Client: The target is betainyl-CoA thioesterase from Pseudomonas aeruginosa. Its site combines a strand available for backbone pairing with neighbouring helices and loops, and the design is a 67-residue minibinder.

Target sequence: MSQVLTTYETPVLPEWVDYNGHLRDAFYLLVFSYATDALMAHIGLDSQNRDASGHSLFTLECHLNFLHEVKEGARVEVRTQLLGHDRKRLHIHHALYLPGSGQALALSEQMLLHVSLDGPRSAPFEGEVLARVEALAEAHRALPVPEGVGRVIGLPPVR

Starting binder: DKSFYIRFIIPKERFELGRGVGVGALLIVLELLGGKRNKRTTFRMIFEYSIDDKNFYVDVYIRVKKN

Predicted complex (target, then binder):
Amino acid sequence: MSQVLTTYETPVLPEWVDYNGHLRDAFYLLVFSYATDALMAHIGLDSQNRDASGHSLFTLECHLNFLHEVKEGARVEVRTQLLGHDRKRLHIHHALYLPGSGQALALSEQMLLHVSLDGPRSAPFEGEVLARVEALAEAHRALPVPEGVGRVIGLPPVR
Amino acid sequence: DKSFYIRFIIPKERFELGRGVGVGALLIVLELLGGKRNKRTTFRMIFEYSIDDKNFYVDVYIRVKKN
Repeated sequence: MSQVLTTYETPVLPEWVDYNGHLRDAFYLLVFSYATDALMAHIGLDSQNRDASGHSLFTLECHLNFLHEVKEGARVEVRTQLLGHDRKRLHIHHALYLPGSGQALALSEQMLLHVSLDGPRSAPFEGEVLARVEALAEAHRALPVPEGVGRVIGLPPVR
Repeated sequence: DKSFYIRFIIPKERFELGRGVGVGALLIVLELLGGKRNKRTTFRMIFEYSIDDKNFYVDVYIRVKKN
């Protein structure tokens, strides 16, 4: 049975909340950034392999929707779905939940670019990383597209 | 329906730090908006990267939309 990845779990830390004890908007993105790091590890781009291979993922576009407040000390998890990919890009969806809940607390749709750090410049996925990206894409192929996914496809630069 | 632009300038030899500027950019924007959280607000962030002899640049374009 295909399932989204649970990429990151954390209590909401005291440093992340406002004076009312609620998670601040920026720190939803921080939690999602940790989830992206875990996804990178899942496809073979953990810290060690980034250093060894000279490759990484950089964010091209990120969409954030905040749906519900989250209190200090609550344990949360990020569920991550690969929506699609091409030779050098991943289109992903993160959603924040309380464990066991079906109600998303926040969403982040992202476009990520595979980058050679020798430059830096964009680079196609290759080798084991490509194999793992393709395996993840196959595992997620039959999953429904999450509600609220915008068509966040390569907006032209403002310029 | 507000737009913001922030440029991060990172020494070339430390350009991997550019992966993490999104949180900082959002913190700056939230400060400019007065810090109030709106559950129905959408943030769309676009990142552009460039490099010269000394620096790596991350240009972050943020659009804030009420739903």

Consultant: All the structures and outcomes here are computed predictions, not experimental measurements. The binder's second strand pairs with target Leu60, Cys62 and Leu64, while its helix rests on target Ala26, Leu29 and Leu30. Each variant is compared with the best design so far, the reference, which is initially the starting binder.

Client: What happens with the mutations R19I and L26D?

Consultant: They are predicted to destabilize the complex greatly, so neither is kept. In the binder's helix, Arg19 forms a salt bridge with target Asp37, hydrogen-bonds to the backbone of target Leu57 and touches Met40 and Phe58. Isoleucine meets target Ser33, Tyr34 and Asp37 but cannot supply those polar bonds. Binder Leu26 lies against target Ala26 and Leu29, whereas aspartate retains only Leu29. Losing a charge pair and putting a charge on a nonpolar patch could both contribute.

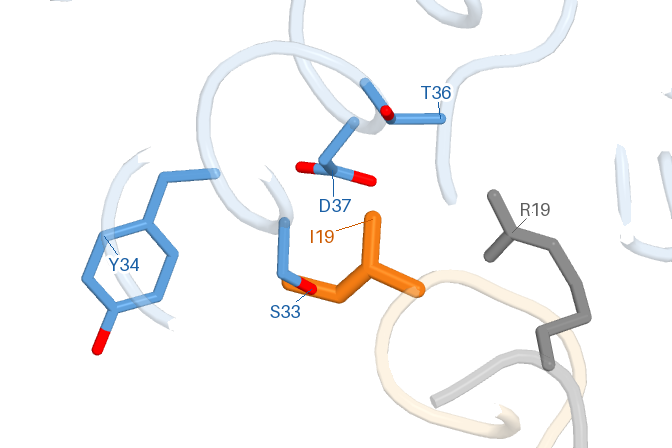
R19I near target Ser33, Tyr34, Thr36 and Asp37, with the old binder overlaid on the new pose, the old side chain gray, the new orange and target residues blue. Only one of the repeated predictions is pictured each time, with dashes for its possible hydrogen bonds; the text follows the consensus of the predictions, so the two can differ.

Client: And Y49D on its own?

Consultant: A large destabilization is predicted, and the reference stands. Binder Tyr49, on the second strand, sits against target Phe58 and Thr59 and hydrogen-bonds to the latter's backbone. Aspartate probably lacks the reach and ring surface for that job, although this variant cannot be placed reliably enough to describe its contacts.

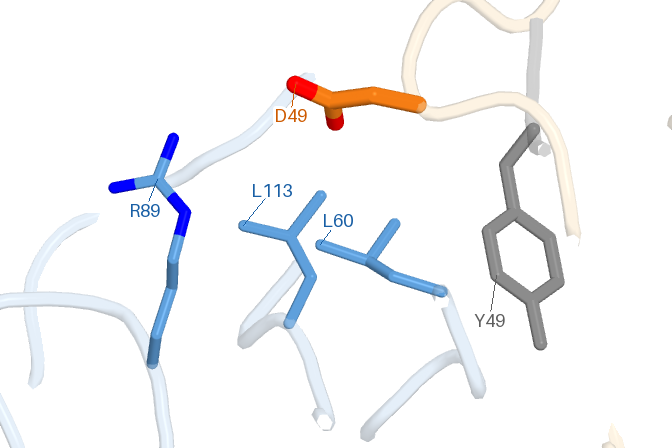
Y49D with target Leu60, Arg89 and Leu113, the old binder superimposed on the new pose.

Client: How about R40S with R63Y?

Consultant: Predicted stability is essentially unchanged, so they are not adopted. Binder loop position 40 only grazes target Phe66 as either arginine or serine, and position 63 on the third strand has no lasting contact in either form. Both appear peripheral.

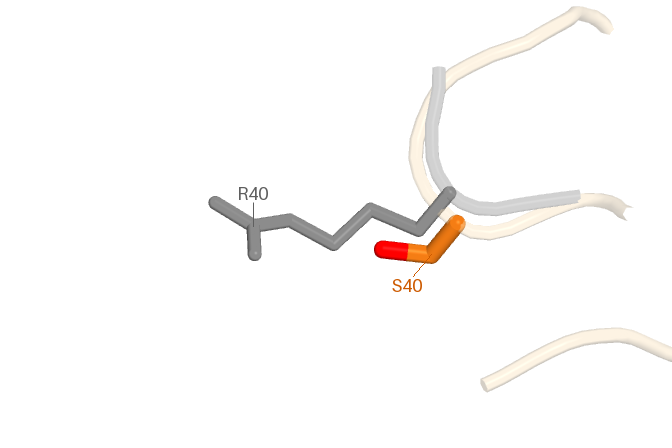
R40S, with no target residue near enough to draw.

Client: What do G24L and M45I do?

Consultant: The complex is predicted to be about as stable as before, and the reference stays. Binder helix position 24 engages the target as neither residue. On the pairing strand, Ile45 gives up methionine's contact with target Leu29 but keeps the backbone hydrogen bond to Cys62, which needs no particular side chain.

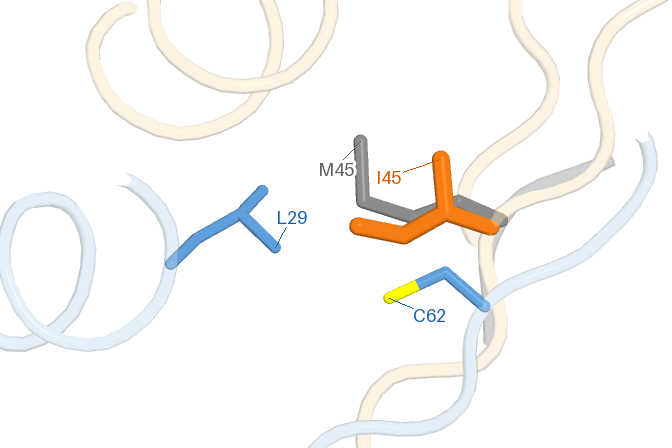
M45I beside target Leu29 and Cys62.

Client: What about N38T and F43I?

Consultant: This pair is predicted to stabilize the complex and becomes the reference. The contacts do not show why. Binder loop position 38 has no persistent partner before or after, and Ile43, like phenylalanine, pairs with the backbone of target Leu64 and leans on Phe66. Beta-branched isoleucine generally suits strands, but neither mutation can be credited alone.

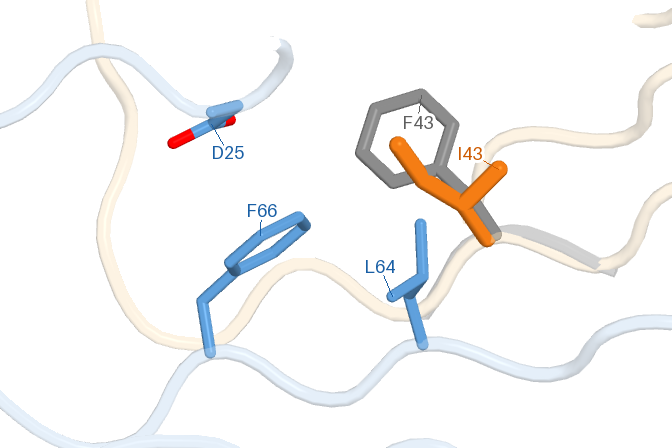
F43I among target Asp25, Leu64 and Phe66.

Client: Suppose F15T and F56L are added.

Consultant: No appreciable shift in stability is predicted, and both are left out. Binder Phe15, in the helix, touches target Leu117 and Pro120; threonine instead hydrogen-bonds to the Leu117 backbone, possibly a compensating exchange. On the binder's third strand, Leu56 preserves phenylalanine's nonpolar contacts with target Phe58 and Pro120.

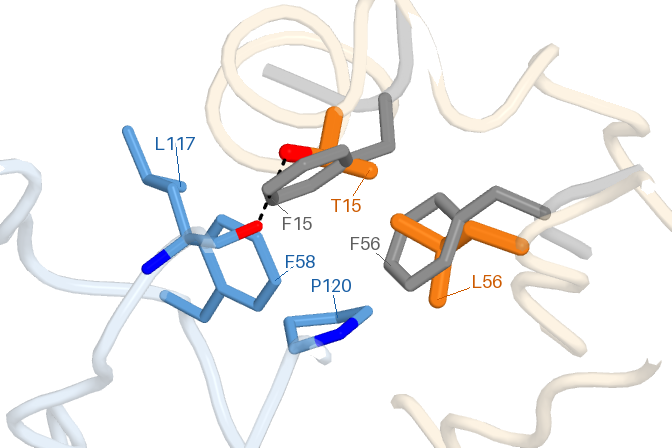
F15T and F56L with target Phe58, Leu117 and Pro120.

Client: How do E16F and T38H fare?

Consultant: They are predicted to destabilize the complex and are dropped. Binder Glu16 brushes target Phe58 from the helix, while phenylalanine there finds no regular partner. Binder His38, unlike threonine, hydrogen-bonds to target Asp25 and Glu69. Elsewhere, binder Arg19 loses target Met40 and Phe58, and binder Phe15 loses Pro120, so losses along the helix may outweigh gains in the loop.

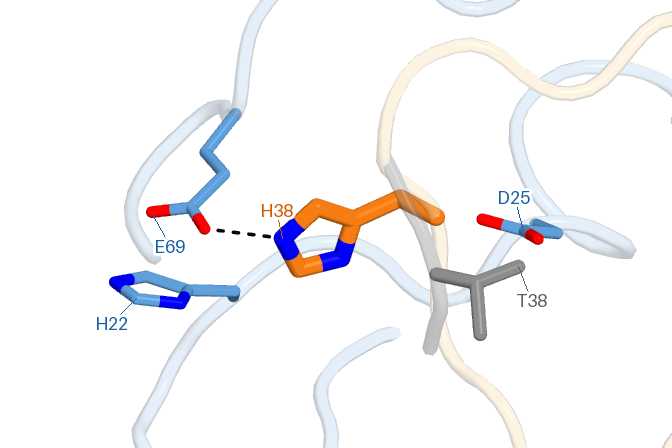
T38H near target His22, Asp25 and Glu69.

Client: And R37W?

Consultant: The prediction is neutral for stability, so arginine stays. Binder Arg37 forms a salt bridge from its loop to target Asp25. Tryptophan substitutes packing and a backbone hydrogen bond there, while binder Lys36 gains salt bridges with target Asp18 and Glu69. The loop seems to have alternative ways of meeting this acidic patch.

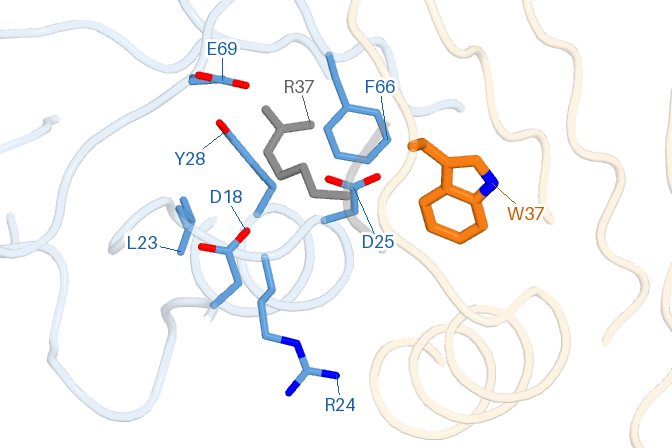
R37W with surrounding target residues including Asp18, Asp25 and Glu69.

Client: What does L30M do?

Consultant: It is predicted to stabilize the complex slightly and joins the reference. Binder Leu30, in the helix, touches target Asp25 and Ala26, while methionine touches only Asp25. Its flexible, unbranched chain may fit more comfortably, though the contacts alone do not explain the gain.

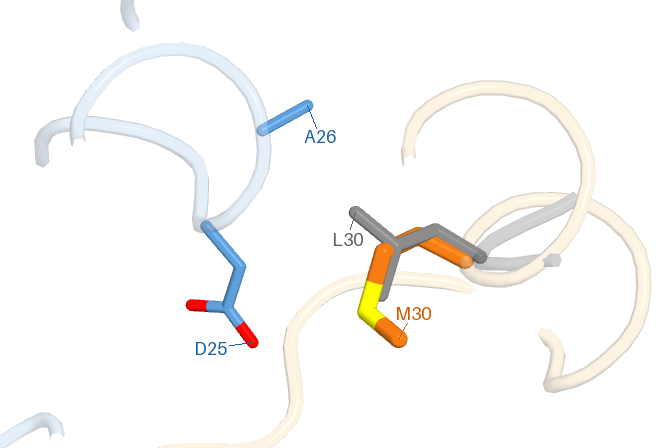
L30M next to target Asp25 and Ala26.

Client: What about K36R with T41V?

Consultant: Modelled stability holds level, and neither is retained. Binder loop position 36 stays positively charged and without a settled partner. On the pairing strand, Val41 keeps threonine's backbone bond and packing with target Phe66, suggesting that the hydroxyl is dispensable.

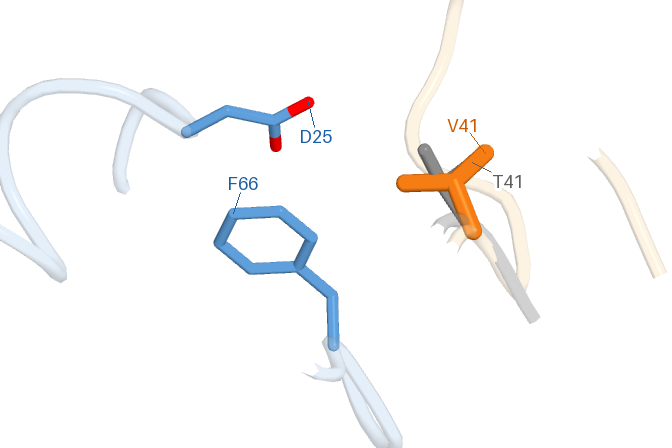
T41V beside target Asp25 and Phe66.

Client: And F15P plus M45L?

Consultant: Slight destabilization is predicted, so the reference is unchanged. Proline at binder position 15 loses the contacts with target Leu117 and Pro120, and may disturb the helix. Binder Leu45 remains paired with the backbone of target Cys62, but its side chain shifts from target Leu29 to Cys62. Either mutation could carry the cost.

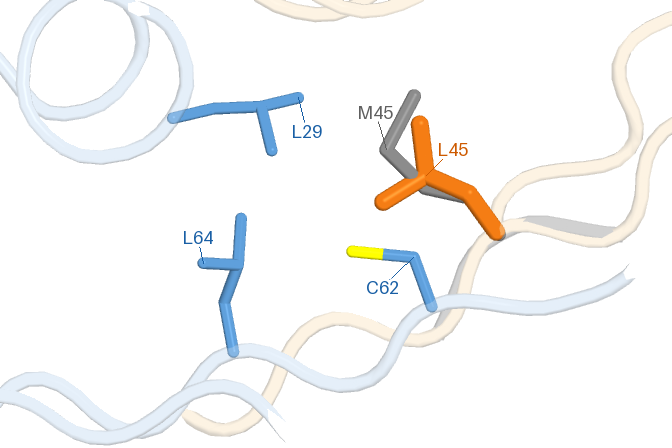
M45L among target Leu29, Cys62 and Leu64.

Client: How does the variant with V23I and T41I compare?

Consultant: It is predicted to destabilize the complex and is set aside. Both positions keep their partners: target Leu29 and Leu30 for binder 23, and target Phe66 for binder 41. Elsewhere, binder Phe15 and Leu27 lose target Pro120 and Phe27, respectively. Extra bulk may nudge the helix, but the direct contacts give no explanation.

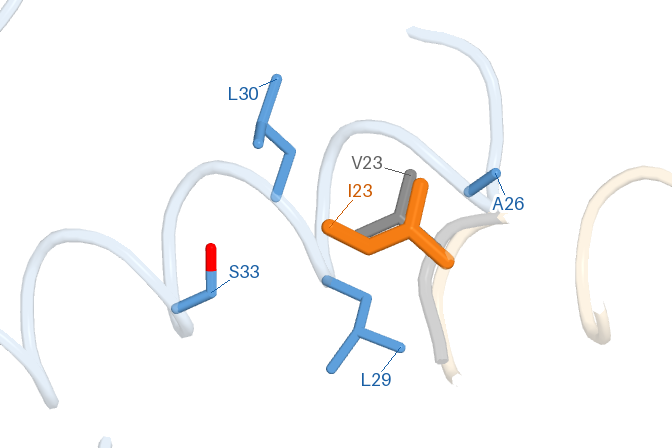
V23I with target Ala26, Leu29, Leu30 and Ser33.

Client: What if T41Y and T42Y go in together?

Consultant: They leave predicted stability much the same and are not carried forward. Binder Tyr41 still touches target Phe66 but loses the backbone bond, and Tyr42 replaces a hydrogen bond to target Asn65 with packing. New contacts from binder Arg37 to target His22, Leu23 and Arg24 may offset those losses.

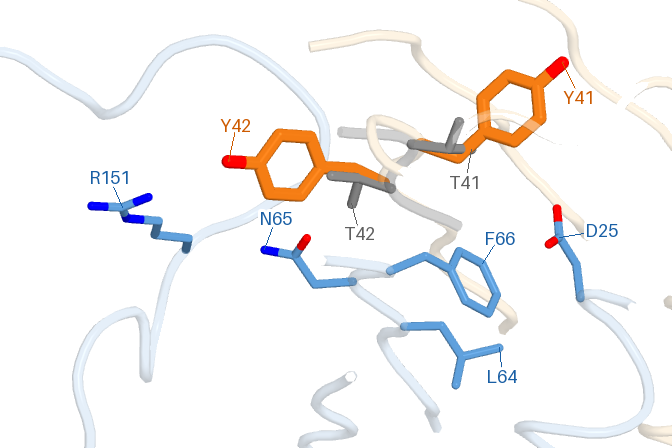
T41Y and T42Y near target residues including Leu64, Asn65 and Phe66.

Client: And L27M with T42N?

Consultant: These are predicted neither to stabilize nor to destabilize the complex, so the reference holds. Binder Met27 covers target Ala26 and Phe27 as leucine does, fitting a conservative nonpolar swap. Binder Asn42 trades threonine's hydrogen bond with target Asn65 for one with Arg151, and also touches target Ile153.

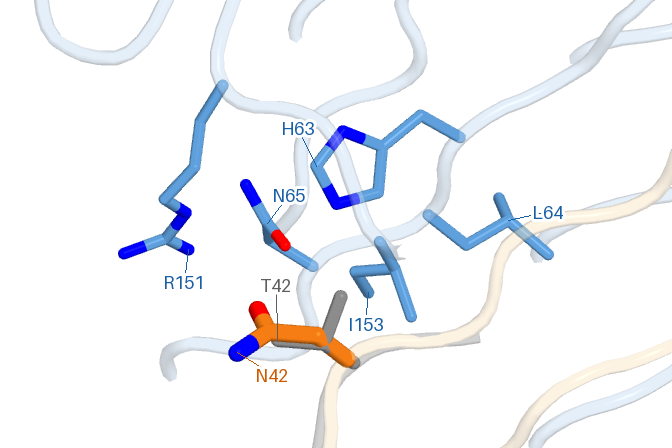
T42N with target residues including Asn65, Arg151 and Ile153.

Client: What comes of R40D?

Consultant: Little changes in predicted stability, and it is not taken up. In this reference, binder Arg40 shares a backbone hydrogen bond with target Phe66, which aspartate merely skims. Binder Thr38 gains hydrogen bonds to target Asp25, perhaps balancing the loss.

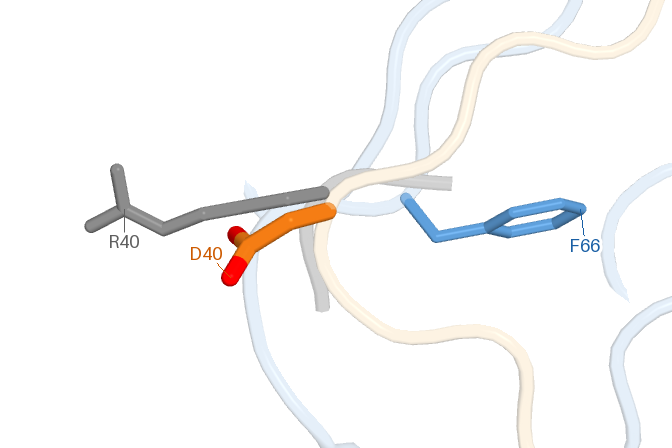
R40D beside target Phe66.

Client: How about G18V and F56I?

Consultant: Together they are predicted to stabilize the complex, making this variant the reference. Binder Gly18 offers no side chain, whereas valine reaches from the helix to target Phe58. Binder Ile56 relinquishes Phe58 but keeps target Pro120, which binder Ile51 now also meets. Binder Arg19 gains a hydrogen bond to the backbone of target Ser33 and no longer sits near the positive target Arg50. The region seems to repack favorably, though the mutations' separate shares are unknown.

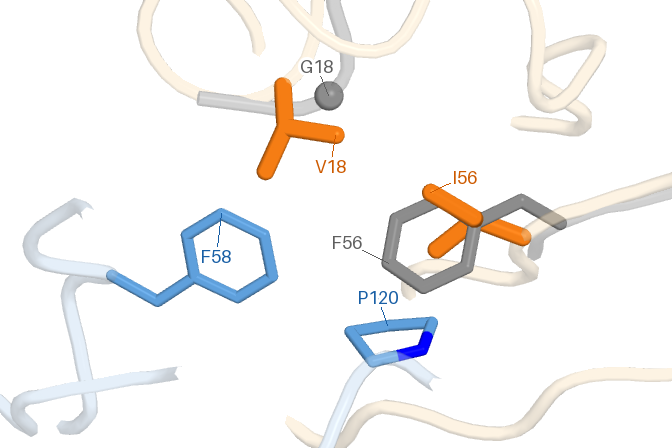
F56I and G18V with target Phe58 and Pro120.

Client: What about L27Q and T41I?

Consultant: The predicted complex is comparably stable, and neither is kept. Binder Gln27 retains target Ala26 but loses Phe27, while binder Ile41 touches target Phe66 without threonine's backbone bond. Tolerance of T41I here casts suspicion on V23I earlier, although the differing backgrounds prevent a firm conclusion.

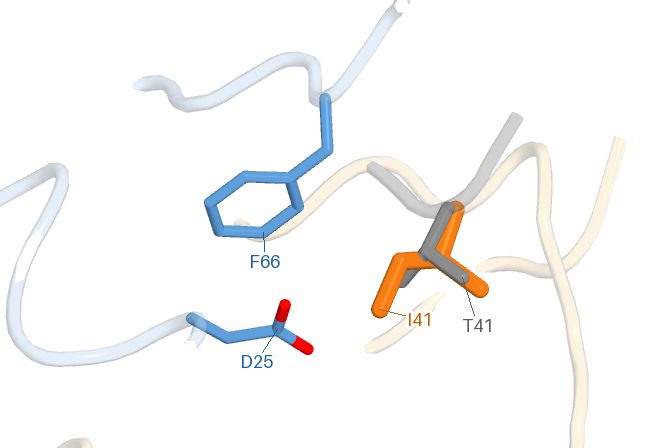
T41I near target Asp25 and Phe66.

Client: And V29L with Y61D?

Consultant: No real effect on stability is predicted, so the reference remains. Neither binder position 29 in the helix nor 61 on the third strand holds a consistent target contact before or after, which probably explains the tolerance.

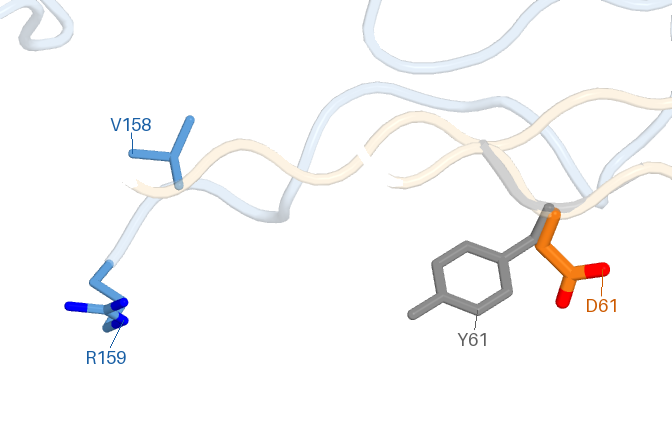
Y61D with target Val158 and Arg159.

Client: What happens with R19T and R37F?

Consultant: The pair is predicted to destabilize the complex and is discarded. Binder Thr19 loses arginine's salt bridge to target Asp37, its bond to the Ser33 backbone and its contacts with Thr36 and Met40. Binder Phe37 still lies against target Asp25 and Phe66, but exchanges the Asp25 salt bridge for a backbone hydrogen bond. Since tryptophan is tolerated at 37, R19T is the likelier cause, though it is not isolated.

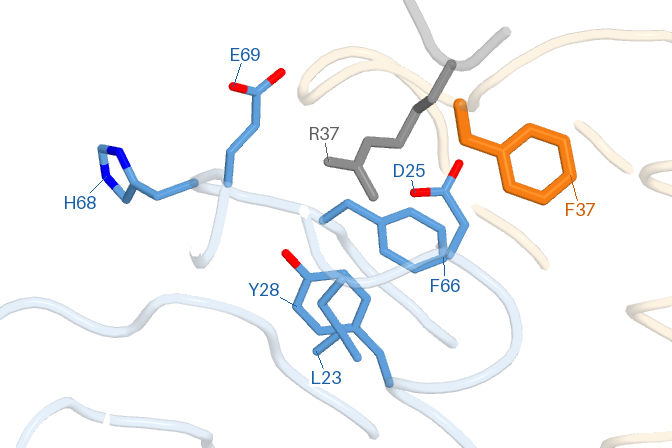
R37F among target residues including Asp25, Tyr28 and Phe66.

Client: Which design is best overall?

Consultant: The one carrying G18V, L30M, N38T, F43I and F56I. It is predicted to form a far more stable complex than the starting binder, and its interface is modelled with confidence.

Final binder: DKSFYIRFIIPKERFELVRGVGVGALLIVMELLGGKRTKRTTIRMIFEYSIDDKNIYVDVYIRVKKN

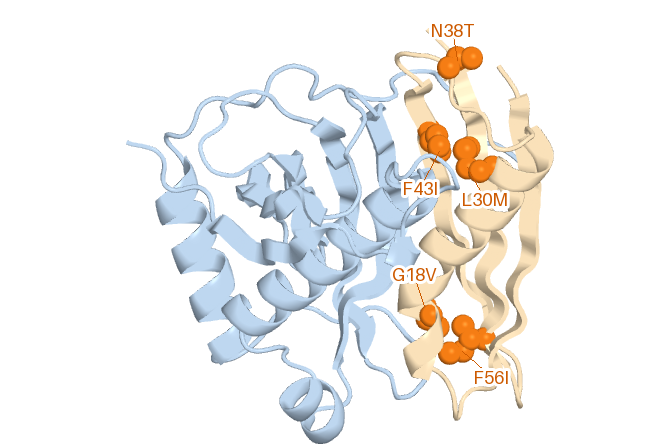
The whole final complex, with the target pale blue, the binder pale orange and side chains that differ from the start as orange spheres.

Client: So what does this target want from a binder?

Consultant: The predictions favor a strand whose backbone pairs through binder positions 41, 43, 45 and 47 with target Phe66, Leu64, Cys62 and Leu60. Side chains at binder 41 and 42 can vary, while the best design has nonpolar ones at 43, 45 and 47. Binder Tyr49 has the clearest individual support, offering a ring and a hydrogen bond at target Phe58 and Thr59.

On the helix, they favor a long, positive side chain at binder 19 to reach target Asp37, valine at 23 and leucine at 26 against the patch around target Leu29, and, slightly, methionine at binder 30. Binder Val18 with Ile56 suits the nonpolar surface of target Phe58 and Pro120; like binder Thr38 with Ile43, these are supported only as a pair.

The predictions argue against aspartate at binder 49. Less certainly, because the mutations come paired, they also disfavor short replacements at 19, a negative charge at 26, added bulk at 23, proline at 15, and phenylalanine at 16 combined with histidine at 38. Extra contacts from binder loop positions 36 to 40 do not by themselves bring a predicted gain, so they are a poor trade for the helix's hold on the target.